# Editing a nanobody against a single-stranded DNA-binding protein

The target is the single-stranded DNA-binding protein from Acidocella: MADINQVELMGRLGSDAEIRTTQSGRDVASFSIATDTGWYDKDKGEWRKNLHWHKIVTFQPGLIGVLRDKGKKGVRVIVNGELSYRAWRKDGETTDRSEAEIIVGNDGGINFIDRDRAEPA

The starting nanobody, numbered sequentially along its chain, is: QVQLVESGGGLVQPRGSLRLSCAASGFEYVLIRRSWYRQAPGKEREMVSTINWNGDRTNYSDSVKGRFTISRDNAKNTVYLHMNSLKPEDTAVYYCNAGFNRYSPWGQGTQVTVSS

This is the structural model for those sequences.
Amino acid sequence: MADINQVELMGRLGSDAEIRTTQSGRDVASFSIATDTGWYDKDKGEWRKNLHWHKIVTFQPGLIGVLRDKGKKGVRVIVNGELSYRAWRKDGETTDRSEAEIIVGNDGGINFIDRDRAEPA
Amino acid sequence: QVQLVESGGGLVQPRGSLRLSCAASGFEYVLIRRSWYRQAPGKEREMVSTINWNGDRTNYSDSVKGRFTISRDNAKNTVYLHMNSLKPEDTAVYYCNAGFNRYSPWGQGTQVTVSS
Repeated sequence: MADINQVELMGRLGSDAEIRTTQSGRDVASFSIATDTGWYDKDKGEWRKNLHWHKIVTFQPGLIGVLRDKGKKGVRVIVNGELSYRAWRKDGETTDRSEAEIIVGNDGGINFIDRDRAEPA
Repeated sequence: QVQLVESGGGLVQPRGSLRLSCAASGFEYVLIRRSWYRQAPGKEREMVSTINWNGDRTNYSDSVKGRFTISRDNAKNTVYLHMNSLKPEDTAVYYCNAGFNRYSPWGQGTQVTVSS
């Protein structure tokens, strides 16, 4: 039985997707999405926010192509990917810095929710 | 919201064939792993087949391997399950899914009945 590393998020892009070319000549797309898993507080009669930002990265050429056209700020997507941590160390520091990313690979993907059903801002 | 609708089920004789379809609405594009599951009465829902976003990787449960074929048409946001050599134990309600998860709403499913 293989191990499991699966992340699914639904949220909106915070800015247009960025496409870059790596030193090896491979394209990569990245973007951030916001999720708000808030709840209704019955005792106070009001909604409570639970906002988080997630960095999404993909090297899949077909997905990069779609992201170039459709990966715009405010678009709502469902992302399936793998949780990954990038470790790096600034010169002169003794502690590694760590940043979480969601890598959308061959077994993942991105659903783009229909804009015709316009969502509240 | 987003909606997945299964179709193509029916009553079929043993060794018969059916093609199931799953259309997605509320999405401009569905470029994510798609799956077929099934649930017989009194049993847990079980995975049948999966296909990755561009269709170049497929997986099948042991019980259907060699008999069922999953495919997709991304231009139509549709996934298919081609079922051949059907057996009575394939009788179940068949559901499609999009993604890894349990958060996509499940549709009503489509009933497949293979007469014994």

Every structure and every shift in binding described here is a computed prediction, with nothing measured.

1. What does L to S at position 31 do? In CDR1, the leucine rests against the target's helix residues L63 and V66, while its backbone hydrogen-bonds to I110 and N111. Predicted binding is greatly reduced, and the starting sequence remains the working design. The edited nanobody has no reliable placement on the target, probably because serine is too small and polar for that hydrophobic patch.

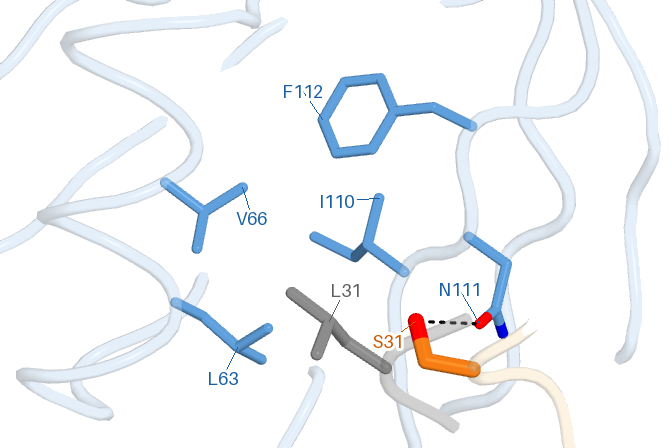
L to S at position 31 near target L63, V66 and I110, with the old side chain gray, the new one orange and target residues blue. The close-ups each come from a single predicted structure, whose polar contacts are dashed; some don't hold up in repeat predictions, and the text doesn't count them.

2. How does F to N at position 100 fare? This CDR3 phenylalanine lies against the target's Q6, V7 and N80, with a backbone hydrogen bond to N80. Predicted binding is greatly improved, and the edit is kept. The asparagine hydrogen-bonds to target E8, while the nanobody's I32 trades contact with target N80 for I110. The new polar bond may help, though the contacts hardly explain so large a gain.

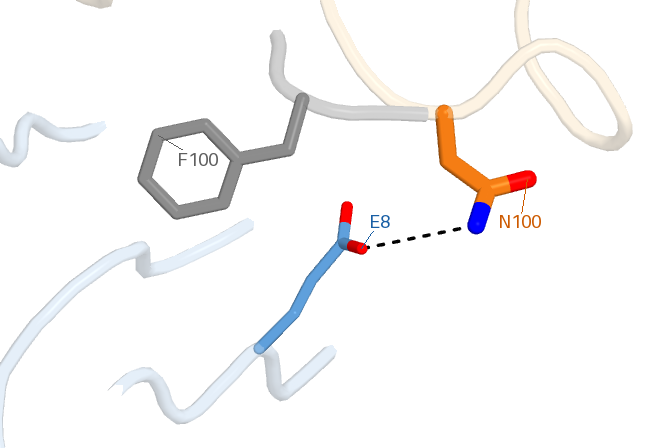
F to N at position 100 beside target E8, with the old nanobody overlaid on the new pose.

3. What happens with I to T at position 32 and R to K at position 33? In CDR1, the isoleucine touches the target's G109, I110 and N111, and the arginine forms a salt bridge with target D107 and bonds to its backbone. Predicted binding is improved, so both edits join the working design. T32 keeps the isoleucine's contacts and adds a hydrogen bond to N111, while K33 only grazes target D107 and G108. Threonine's hydroxyl may suit this partly polar strand, but the step cannot separate the two edits.

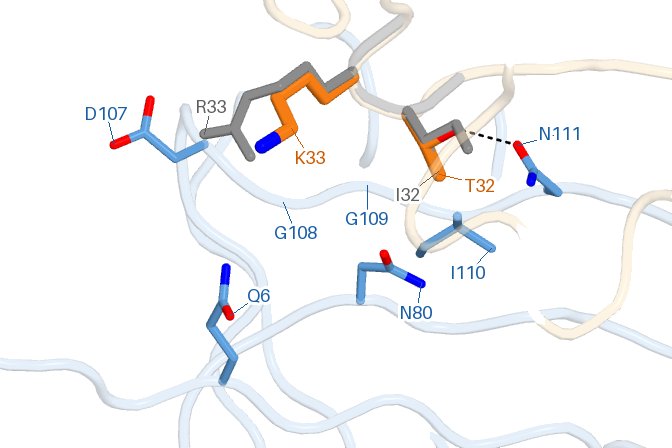
I to T at position 32 and R to K at position 33, with target residues D107 through N111.

4. What about R to G at position 57? The arginine, in CDR2, leans on the target's N106. Predicted binding is essentially unchanged, and R57 stays. Glycine makes no lasting contact, and the nanobody's N52 loses a hydrogen bond to N106, suggesting that these interactions contribute little.

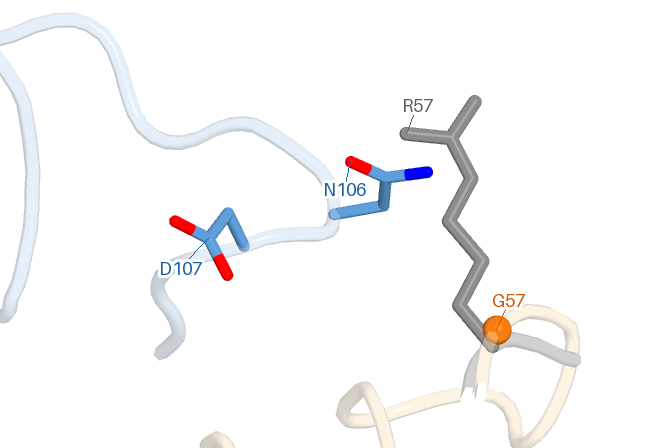
R to G at position 57, near target N106 and D107.

5. What does N to F at position 100 do in this background? The asparagine now simply sits against the target's E8. Predicted binding is improved, and phenylalanine returns to the working design. It touches target Q6, V7, E8, N80, G81 and G108, with backbone hydrogen bonds to E8 and N80. The nanobody's T32 also gains contact with N80 and a backbone bond to target N111. This reverses step 2, perhaps because the intervening edits at positions 32 and 33 let the ring settle more fully.

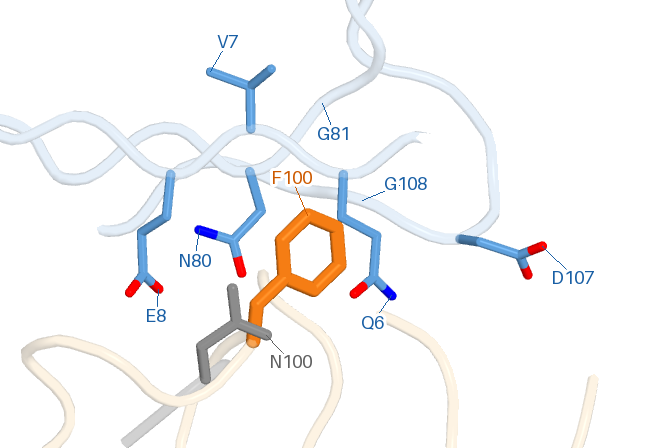
N to F at position 100, among target Q6, V7, E8, N80 and G81.

6. How does the design respond to L to K at position 31? The leucine still meets the target's L63 and V66, its backbone bonded to I110 and N111. Predicted binding is sharply reduced, so L31 stays. As with serine, no dependable bound structure emerges. Lysine has ample length, so the likely problem is its charge against a hydrophobic surface.

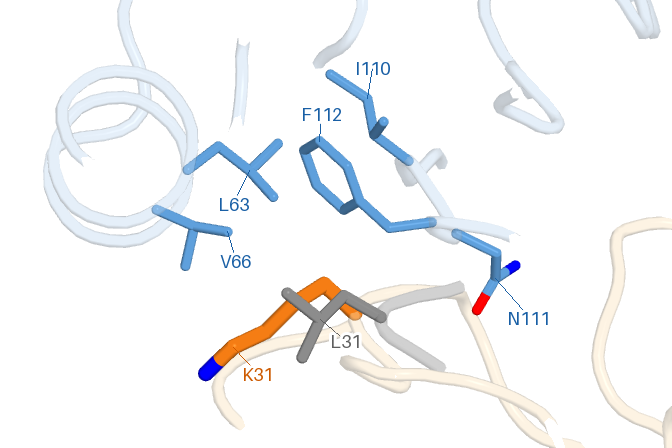
L to K at position 31, with target L63, V66, I110 and N111.

7. Does D to N at position 56 make a difference? This CDR2 aspartate only brushes the target's N106. The edit leaves predicted binding about unchanged and is not kept. Asparagine makes the same glancing contact, so the charge here seems unimportant.

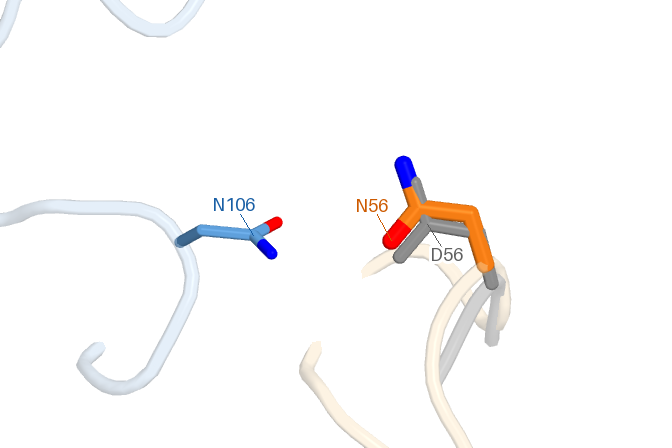
D to N at position 56, beside target N106.

8. What follows from F to L at position 27 with F to H at position 100? F27, in CDR1, covers the target's I78, N111 and I113, while F100 occupies the patch around target V7, E8 and N80. Predicted binding is greatly reduced, and neither edit is kept. L27 loses I78, H100 only skims E8, and the nanobody's T32 loses its N80 contact and backbone bond to N111. Both sites may need a large hydrophobic ring, though either edit could be responsible.

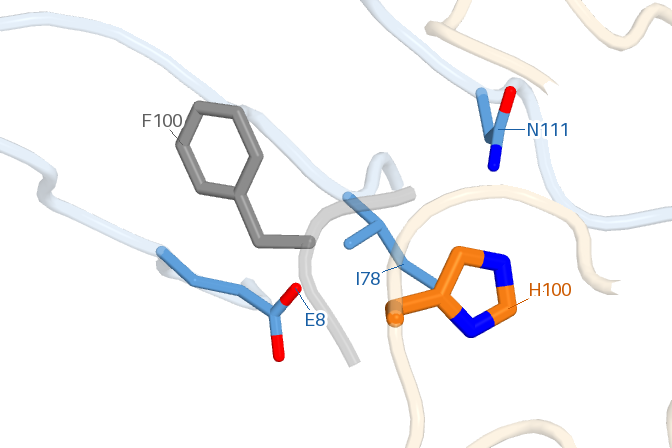
F to H at position 100 with target E8, I78 and N111, the old nanobody overlaid on the new pose.

9. And if G to R at position 26 accompanies F to H at position 100? The CDR1 glycine bonds backbone to backbone with the target's D114, and F100 spreads over the patch around target N80. Again predicted binding is greatly reduced, and the working design stands. R26 retains the backbone bond but lies near the target's similarly charged R117, while H100 makes only faint contacts. Repulsion may contribute, and histidine's weak engagement in both steps makes it a suspect, but neither edit is tested alone.

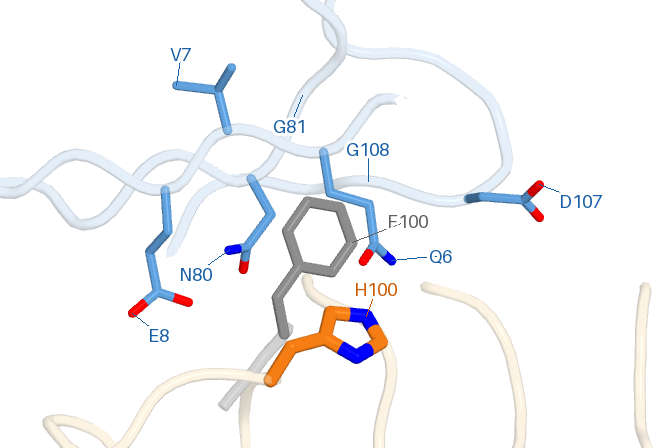
F to H at position 100, near target Q6, E8, N80 and D107.

10. What does T to L at position 32 bring? The threonine nestles against the target's N80, G109, I110 and N111, bonding to N111 through both side chain and backbone. Predicted binding is strongly reduced, so T32 remains. Leucine touches the same residues without those bonds, and the nanobody's F27, L31 and F100 each lose an interaction. A bulkier side chain with no hydroxyl probably unsettles its neighbors.

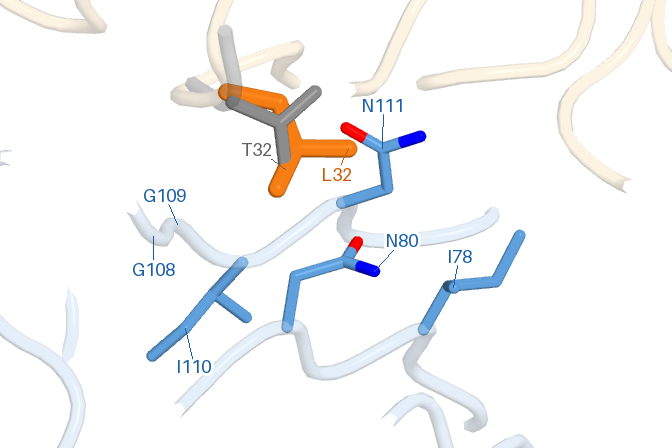
T to L at position 32, against target N80, G109, I110 and N111.

11. How do G to S at position 26 and T to S at position 32 fare together? G26 has its backbone bond to the target's D114, and T32 contacts target N80 and G109 through N111. The pair leaves predicted binding greatly reduced and is dropped. S26 loses the D114 bond. S32 still hydrogen-bonds to N111 but sits snugly only against G109, and the nanobody's F100 loses hold of target V7 and N80. Threonine's methyl group, glycine's backbone freedom or both may matter.

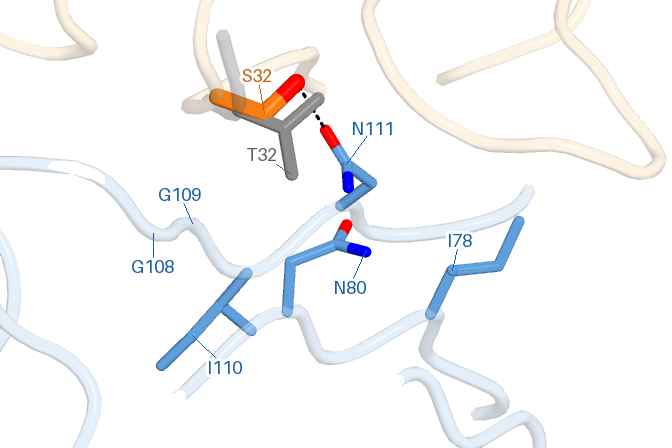
T to S at position 32, with target N80, G109 and N111.

12. What is the effect of R to I at position 57? The arginine now touches the target's N106 and forms a salt bridge with D107. Predicted binding is roughly unchanged, and the working design keeps R57. Isoleucine scarcely reaches N106, while the nanobody's K33 picks up a salt bridge to D107. That may compensate, although the glycine result suggests this position is simply tolerant.

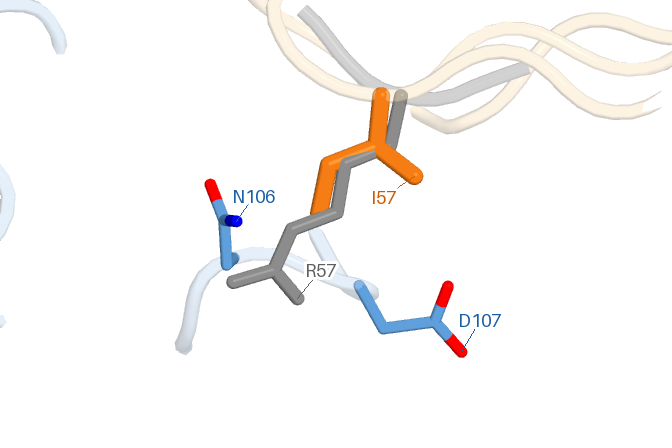
R to I at position 57, beside target N106 and D107.

13. What happens with W to N at position 53? This CDR2 tryptophan lies across the target's Q60, G62, L63 and N106 and hydrogen-bonds to Q60. Predicted binding is reduced by a wide margin, so W53 stays. Asparagine bonds instead to the backbone of target G105 and G108. These polar links apparently cannot replace a broad ring covering the end of the helix.

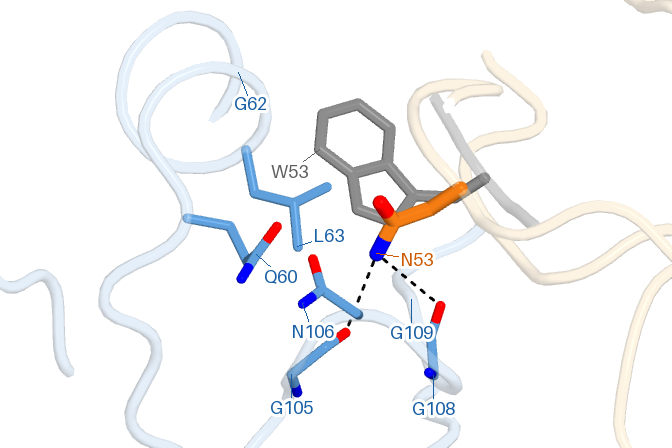
W to N at position 53, among target Q60, G62, L63, G105 and G108.

14. What comes of Y to W at position 29 plus T to V at position 32? Y29, in CDR1, touches the target's V66, K70 and F112 and pairs with the F112 backbone, while T32 touches target N80 and bonds to N111. Predicted binding is greatly reduced, and both edits are discarded. W29 holds only F112. V32 stays against the target strand but lacks the N80 contact and the N111 bonds. Valine is shaped like threonine, which hints that the hydroxyl matters, but the lost helix contacts at position 29 could equally explain the result.

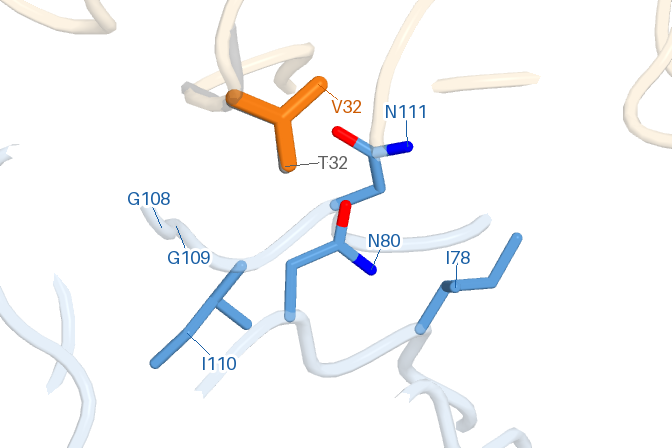
T to V at position 32, near target N80, G109, I110 and N111.

15. Does Y to W at position 103 change anything? This CDR3 tyrosine makes only marginal contact with the target's E8. Predicted binding is effectively unchanged, and Y103 is retained. Tryptophan reaches target I78 and the nanobody's R57 gains a hydrogen bond to target N106, while its F100 loses target G81. These shifts may be minor or may offset each other.

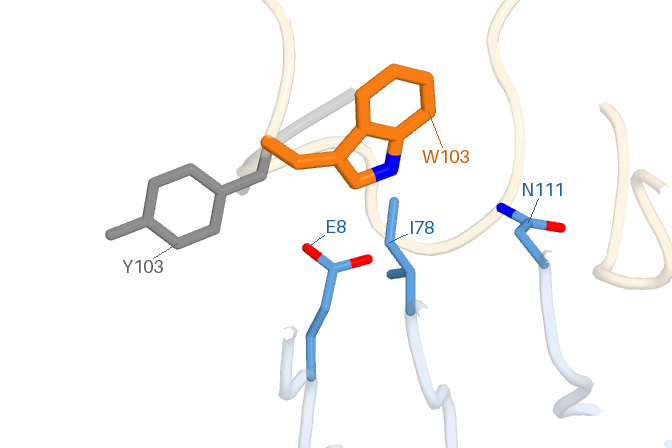
Y to W at position 103, with target E8, I78 and N111.

16. How about F to L at position 100 with Y to K at position 103? F100 covers its broad patch and bonds to the target's E8 and N80, while Y103 just grazes E8. Predicted binding is reduced, so neither edit is carried forward. L100 touches only target I78, and K103 finds no stable partner. Losing the phenylalanine ring seems the likelier cause, though the edits are not separated.

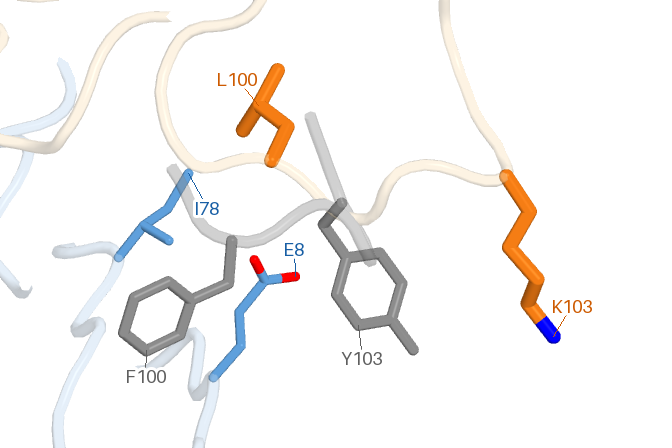
F to L at position 100 and Y to K at position 103 near target E8 and I78, with the old nanobody overlaid on the new pose.

The best design overall is the working design from step 5, which differs from the start only by I to T at position 32 and R to K at position 33. Its predicted binding is greatly improved over the start, and its interface is modelled with confidence. Its sequence is: QVQLVESGGGLVQPRGSLRLSCAASGFEYVLTKRSWYRQAPGKEREMVSTINWNGDRTNYSDSVKGRFTISRDNAKNTVYLHMNSLKPEDTAVYYCNAGFNRYSPWGQGTQVTVSS

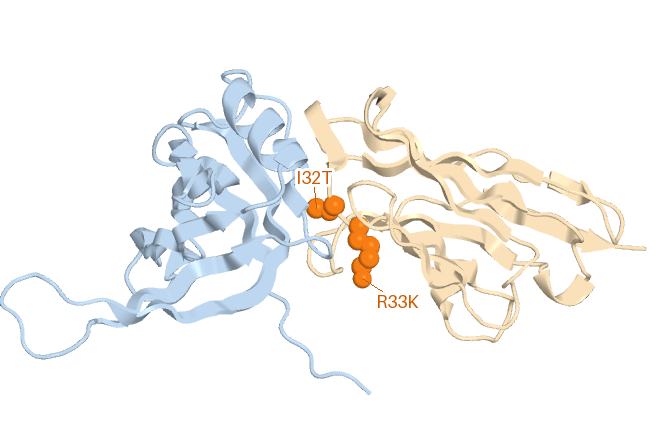
The whole final complex, with the target pale blue, the nanobody pale orange and the side chains that differ from the start as orange spheres.

For this target, the predictions favor a CDR1 whose backbone pairs with the target from I110 to D114. Along it, the nanobody does best with hydrophobic leucine at position 31, facing target L63 and V66, and compact, hydrogen-bonding threonine at position 32, facing target N111. Large aromatic rings complete the interface: W53 against the target helix and, with T32 and K33 in place, F100 over target V7, E8 and N80. The nanobody's G26, F27 and Y29 also look worth keeping, though they are only edited alongside other positions, and its E28 salt bridge to target K70 is untested.

The predictions disfavor a small polar or charged residue at nanobody position 31, a bulkier nonpolar one at 32 and a small polar one at 53. Positions 56, 57 and 103 tolerate the single edits tried but show no predicted gain.